Biochemist: How does an antibody grip helices where greasy and aromatic side chains sit among charges of both signs? That is the problem posed by this DUF3791 domain-containing protein from Eubacteriales.

The target: MRKDAKQYMLSVVETIIKKYNLSEIESYRLVKYSFLYDSLVKFPDETFHDDIETNADIIYGDYISENLLKM

The starting Fv: VH: QVQLPESGPRLVKPSETLSLTCSVSGESTLNDDYEWTWIRQHPGKGLEWIGNIVFTGFTVYSPSLKTRLTISIDTSKNQFYLRLNSATAADTAVYYCARLSPPDRLFAYFHLRIDVWGQGTTVTVSS VL: DIVMTQSPLSLPVTPGEPASISCRSSQSLLTSKGYNPLDWYLQKPGQSPQLLIYLASNRASGVPDRFSGSGSGTYFTLKISRVEAEDVGVYYCMQNLVFPYTFGQGTKVEIK

Structural biologist: Every structure here is computed, and each verdict on binding is a prediction from the modelled interface, not a measurement. H: and L: mark the antibody's heavy and light chains, each numbered sequentially; unprefixed residues are the target's.

Biochemist: H:N52 grazes I25 and R29, while H:F110, in CDR-H3, lies against R29, L30, Y33 and Y63. Quick check on H:N52F with H:F110D: gain, loss or wash?

Structural biologist: A large predicted loss, with no reliable pose. Putting a charge among those rings and L30 may be costly, but either edit could be responsible.

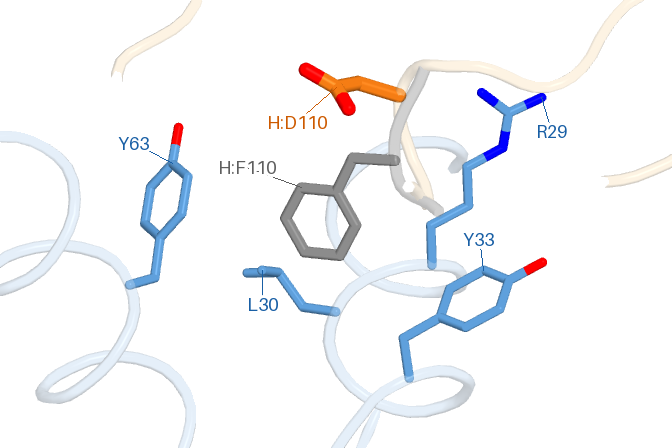
H:F110D near R29, L30, Y33 and Y63, with the old side chain gray, the new orange and target residues blue. Only one of the repeated predictions is pictured each time, with dashes for its possible hydrogen bonds; the description keeps to bonds found in a majority of the models.

Biochemist: H:F58, in CDR-H2, rests on L10, V13, E24 and Y28; L:L97 brushes K70. Would H:F58G with L:L97Y tighten or loosen the grip?

Structural biologist: Loosen it, by prediction. L:Y97 lies against K70, but glycine hardly reaches E24 and I25, probably leaving a hydrophobic patch uncovered.

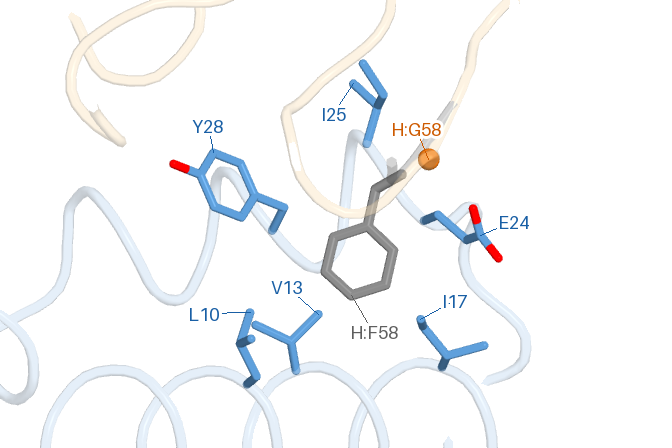
H:F58G with L10, V13, E24 and Y28.

Biochemist: H:G57 skims E24, and L:Y101 hydrogen-bonds to R29. Is binding preserved with H:G57L and L:Y101F?

Structural biologist: No, it's predicted to fall. Leucine adds little contact, and phenylalanine lacks the hydroxyl that held R29, a plausible cost.

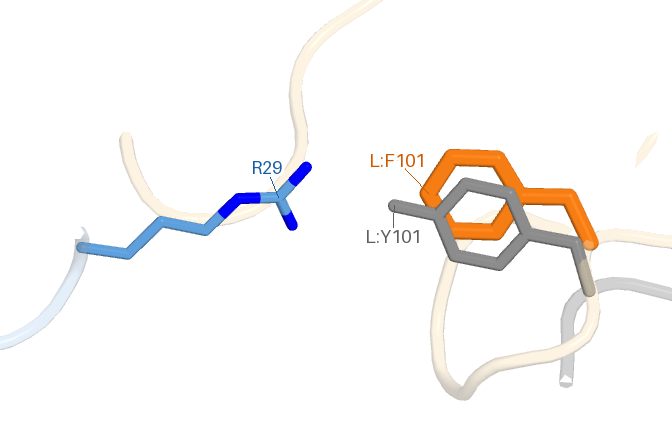
L:Y101F beside R29.

Biochemist: L:S32 hydrogen-bonds to E66's backbone; L:F99 covers I25, E26 and R29. What would you anticipate from L:S32V with L:F99Q?

Structural biologist: A decline in predicted binding. Neither replacement keeps steady contact, so the pair apparently gives up both a hydrogen bond and a broad packing surface.

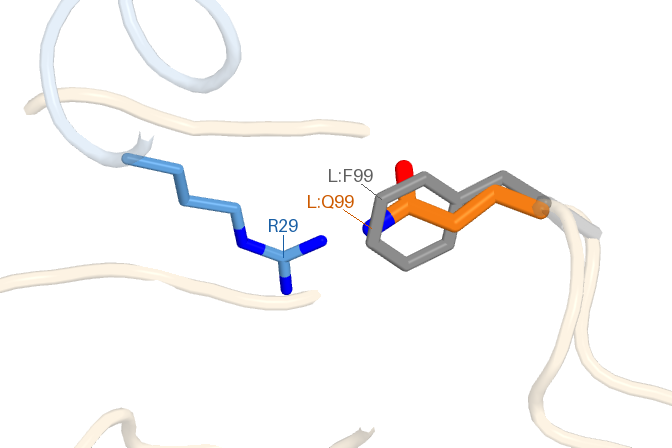
L:F99Q near R29, with the old binder laid onto the new pose.

Biochemist: Back to H:F58 on its hydrophobic patch and L:L97 near K70. H:F58Y with L:L97F: gain, loss or wash?

Structural biologist: A predicted gain, and this mutant becomes the working design. H:Y58 contacts V13, E14, I17, E24 and Y28, and hydrogen-bonds to E14. L:F97 makes no lasting contact here, so I suspect the tyrosine, though the edits aren't separated.

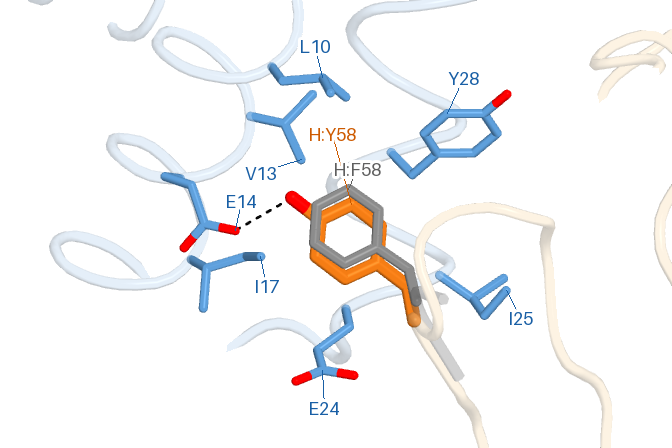
H:F58Y among V13, E14, I17, E24 and Y28.

Biochemist: H:Y58 now holds E14, while L:V98 has no steady partner. Would H:Y58R with L:V98I tighten or loosen things?

Structural biologist: Loosen them greatly, in the model. Arginine forms a salt bridge with E14 but leaves V13 and Y28, and L:I98 only brushes K70. An ion pair seems a poor substitute for the ring.

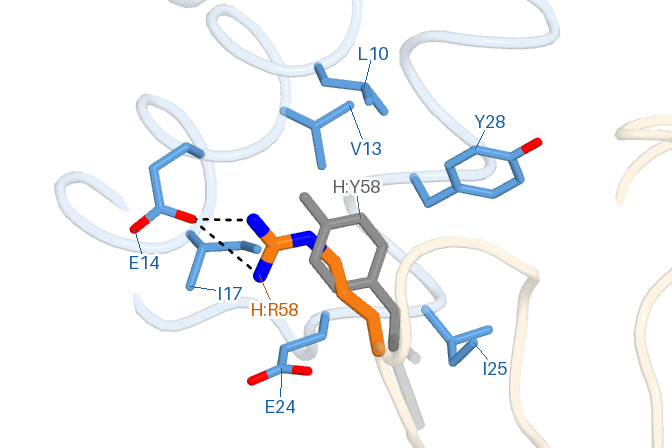
H:Y58R with V13, E14, E24 and Y28.

Biochemist: H:D32, in CDR-H1, binds K32 by a salt bridge and a backbone hydrogen bond; H:F55 touches K6 and Y28. Does binding survive H:D32F with H:F55M?

Structural biologist: It's predicted to weaken. H:F32 lies on K6 and M9 and makes backbone hydrogen bonds to Y28 and K32, while methionine scarcely meets Y28. The lost salt bridge may outweigh the new packing.

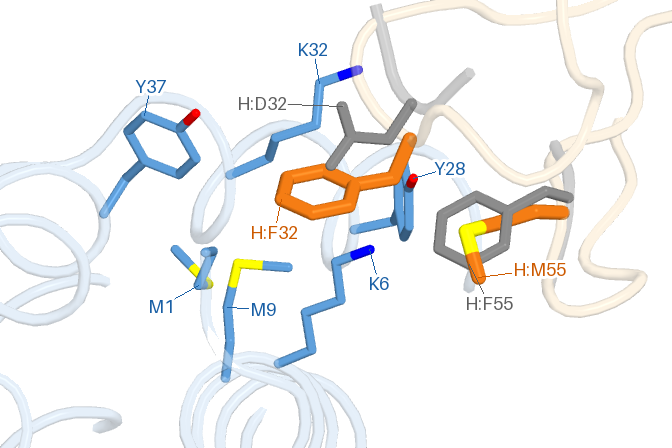
H:D32F and H:F55M near K6, M9, Y28 and K32.

Biochemist: H:V60 sits against S23 and I25, near H:Y58's patch around V13 and Y28. What do you expect of H:Y58K with H:V60W?

Structural biologist: A steep predicted decline, without a trustworthy pose. Lysine removes the ring, and tryptophan may crowd I25.

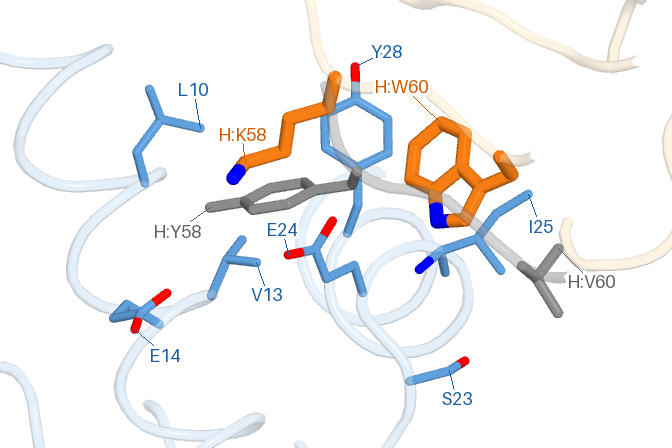
H:Y58K and H:V60W near V13, E14, S23, I25 and Y28.

Biochemist: H:Y109 leans on Y33. H:Y109D alone: gain, loss or wash?

Structural biologist: A predicted wash. Aspartate still touches Y33, so the ring seems dispensable.

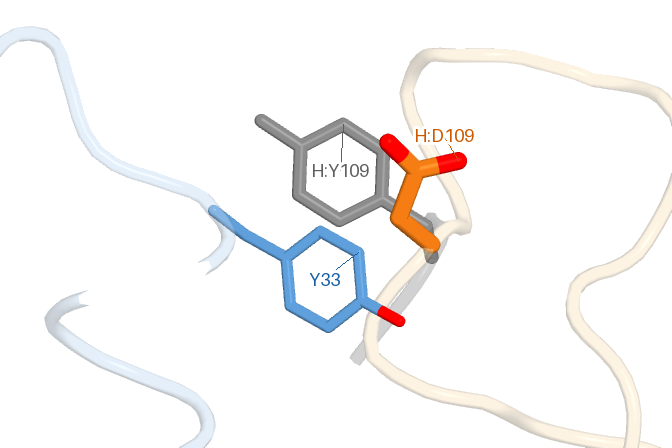
H:Y109D beside Y33.

Biochemist: H:F55 meets K6 and Y28. Would H:F55L tighten or loosen the grip?

Structural biologist: Neither, the model suggests. Leucine only grazes Y28, while H:Y58 picks up L10. That phenylalanine probably contributes little.

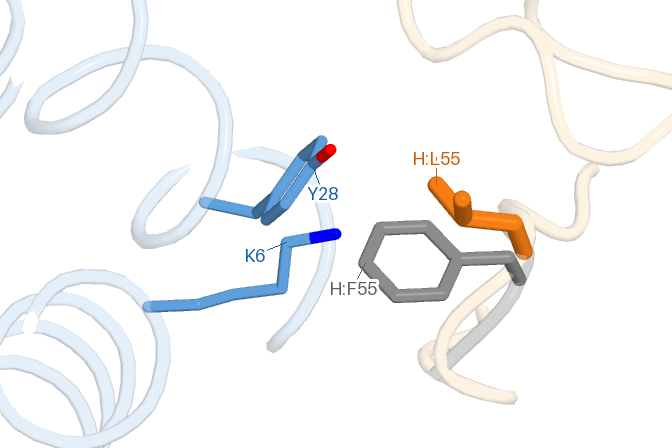
H:F55L with K6 and Y28.

Biochemist: Take H:V60 on S23 and I25, and L:Y101 bonded to R29. Is binding preserved with H:V60P and L:Y101I?

Structural biologist: No, it's sharply reduced in the prediction, and the pose is uncertain. Proline could distort the backbone, and isoleucine cannot supply that hydrogen bond.

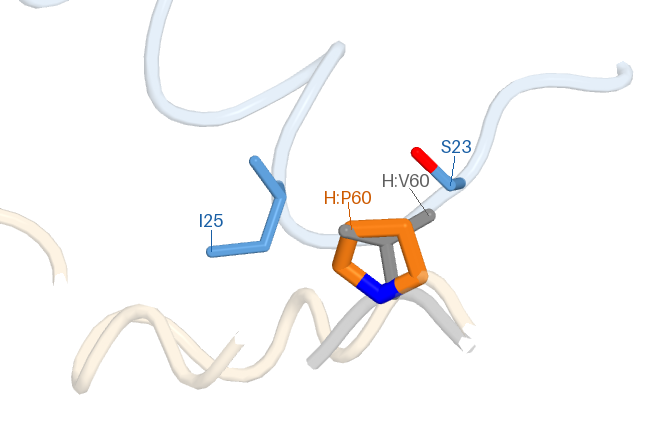
H:V60P near S23 and I25, with the mutant laid onto the earlier design's pose.

Biochemist: H:Y109 touches Y33, and L:F99 spans I25, E26 and R29. What would you anticipate from H:Y109L with L:F99I?

Structural biologist: A predicted decline. Leucine just reaches Y33, and isoleucine loses steady contact. Since H:109 tolerates aspartate, the missing L:F99 ring is the likelier cause.

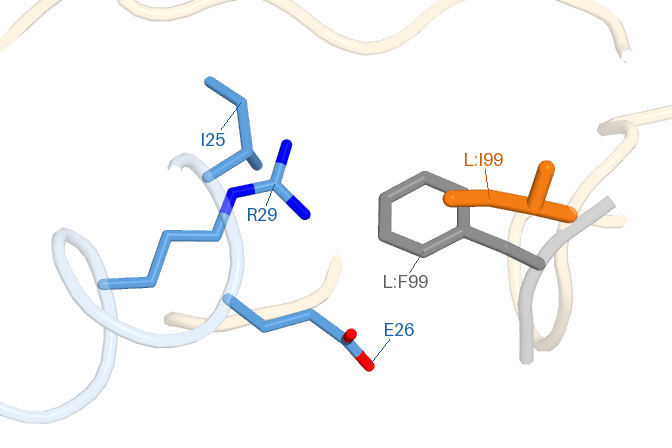
L:F99I with I25, E26 and R29.

Biochemist: H:Y58 bonds to E14 and rests on E24; H:F110 contacts L30, Y33 and Y63, with a backbone hydrogen bond to R29. H:Y58D with H:F110Y: gain, loss or wash?

Structural biologist: A heavy predicted loss. H:Y110 keeps much of that contact, though not Y63. Aspartate abandons the hydrophobic patch and sits close to E24, where like charges presumably repel.

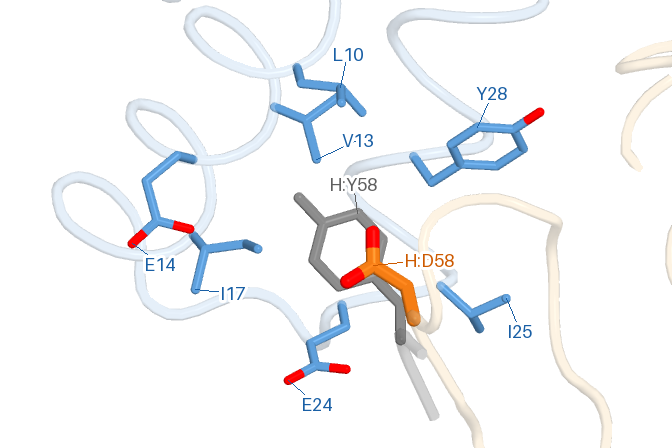
H:Y58D near V13, E14, E24 and Y28.

Biochemist: Again H:F55, against K6 and Y28. Would H:F55Y tighten or loosen the grip?

Structural biologist: Tighten it, by prediction, so it joins the working design. Tyrosine rests on Y28 without a new hydrogen bond; the contacts don't explain the gain.

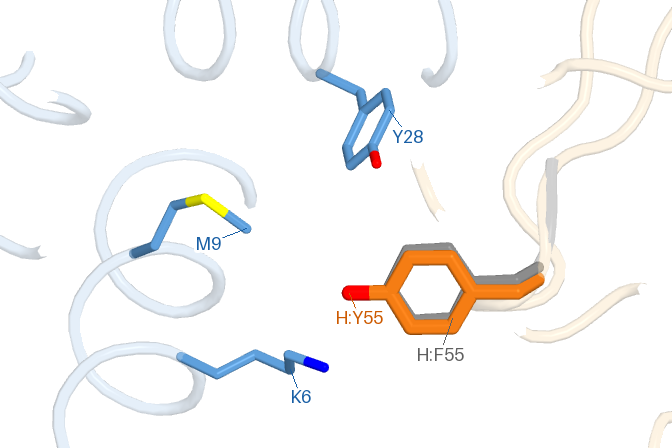
H:F55Y with K6, M9 and Y28.

Biochemist: H:E35 touches I25 and forms a salt bridge with R29; L:S32 now lies against K70. Does binding hold with H:E35F and L:S32W?

Structural biologist: No, predicted binding drops steeply, and no dependable pose emerges. R29 loses its countercharge, and either bulky ring might clash.

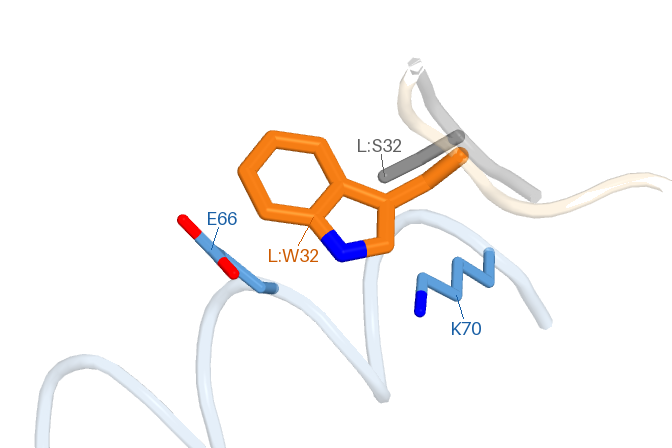
L:S32W near E66 and K70, with the mutant laid onto the earlier design's pose.

Biochemist: H:Y109 currently touches Y33 and hydrogen-bonds to its backbone. What do you expect of H:Y109R?

Structural biologist: Essentially no predicted change. Arginine keeps the packing without the bond, and L:K33 pairs with E66. This position seems to accept either charge.

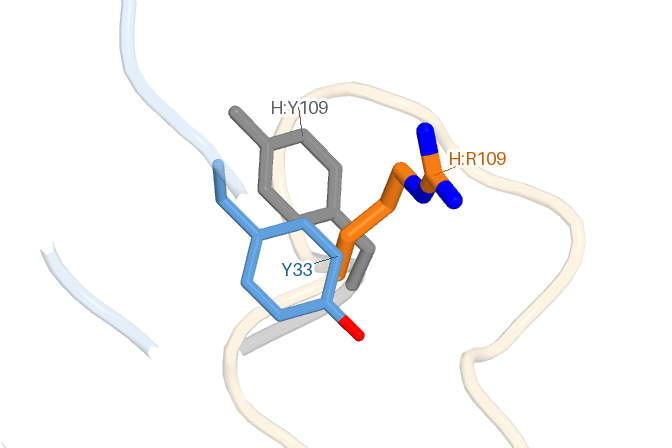
H:Y109R beside Y33.

Biochemist: H:V54 rests on I25 and Y28, while H:L112 only skims R29 and Y33. H:V54I with H:L112Y: gain, loss or wash?

Structural biologist: A predicted gain, and both enter the working design. Isoleucine keeps the same partners; tyrosine lies against R29 and Y33 and hydrogen-bonds to Y33. Its longer reach may fill a gap, though either edit could contribute.

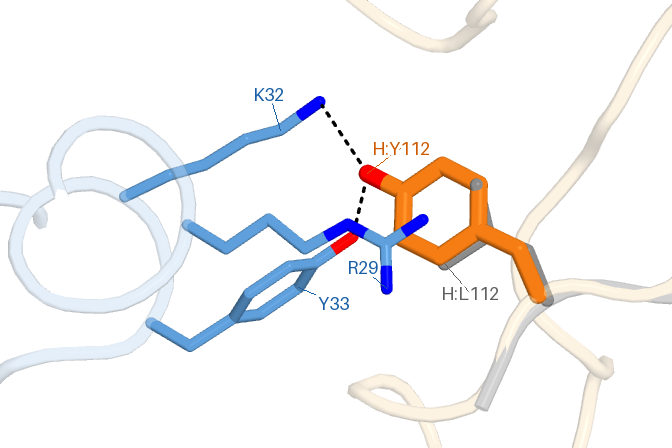
H:L112Y with R29, K32 and Y33.

Biochemist: H:T56 contacts L10, and L:T31 brushes K70. Would H:T56S with L:T31R tighten or loosen the grip?

Structural biologist: Loosen it, the model says. Serine, a methyl short, lets go of L10, and arginine merely grazes N67, L68 and K70. Lost packing or a positive charge near K70 could explain it.

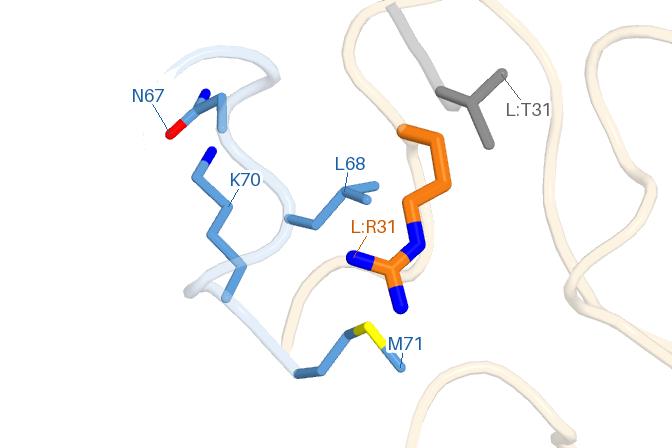
L:T31R near N67, L68, K70 and M71.

Biochemist: Which design comes out best overall?

Structural biologist: The one carrying H:V54I, H:F55Y, H:F58Y, H:L112Y and L:L97F. It is predicted to bind far better than the start, with a confidently modelled interface.

Its sequence: VH: QVQLPESGPRLVKPSETLSLTCSVSGESTLNDDYEWTWIRQHPGKGLEWIGNIIYTGYTVYSPSLKTRLTISIDTSKNQFYLRLNSATAADTAVYYCARLSPPDRLFAYFHYRIDVWGQGTTVTVSS VL: DIVMTQSPLSLPVTPGEPASISCRSSQSLLTSKGYNPLDWYLQKPGQSPQLLIYLASNRASGVPDRFSGSGSGTYFTLKISRVEAEDVGVYYCMQNFVFPYTFGQGTKVEIK

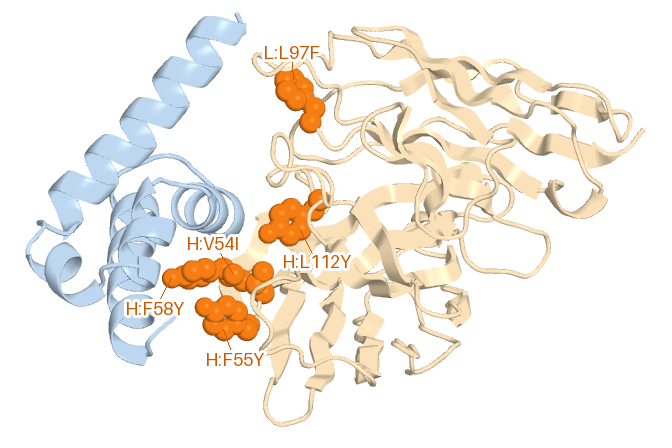
The final complex, target pale blue and binder pale orange, with side chains that differ from the start as orange spheres.

Biochemist: So what does this target want from a binder?

Structural biologist: The predictions favor aromatic rings on its nonpolar patches, with polar groups meeting the neighbouring charges. Tyrosine at H:58 covers V13, I17 and Y28 while bonding to E14. Nearby, they favor tyrosine at H:55, threonine at H:56 against L10, and compact hydrophobes at H:54 and H:60 against I25. R29 is best surrounded: H:E35 supplies a countercharge, L:Y101 a hydrogen bond, and L:F99, H:F110 and H:Y112 their rings, the latter two also covering Y33. An acid at H:32 suits the lysines K6 and K32, while H:109 is permissive.

Most edits come in pairs, so individual blame is inferred. Still, the predictions argue against glycine or a charge at H:58, removing the rings at L:99 or H:110, putting tryptophan or proline at H:60, and stripping R29 of its polar partners.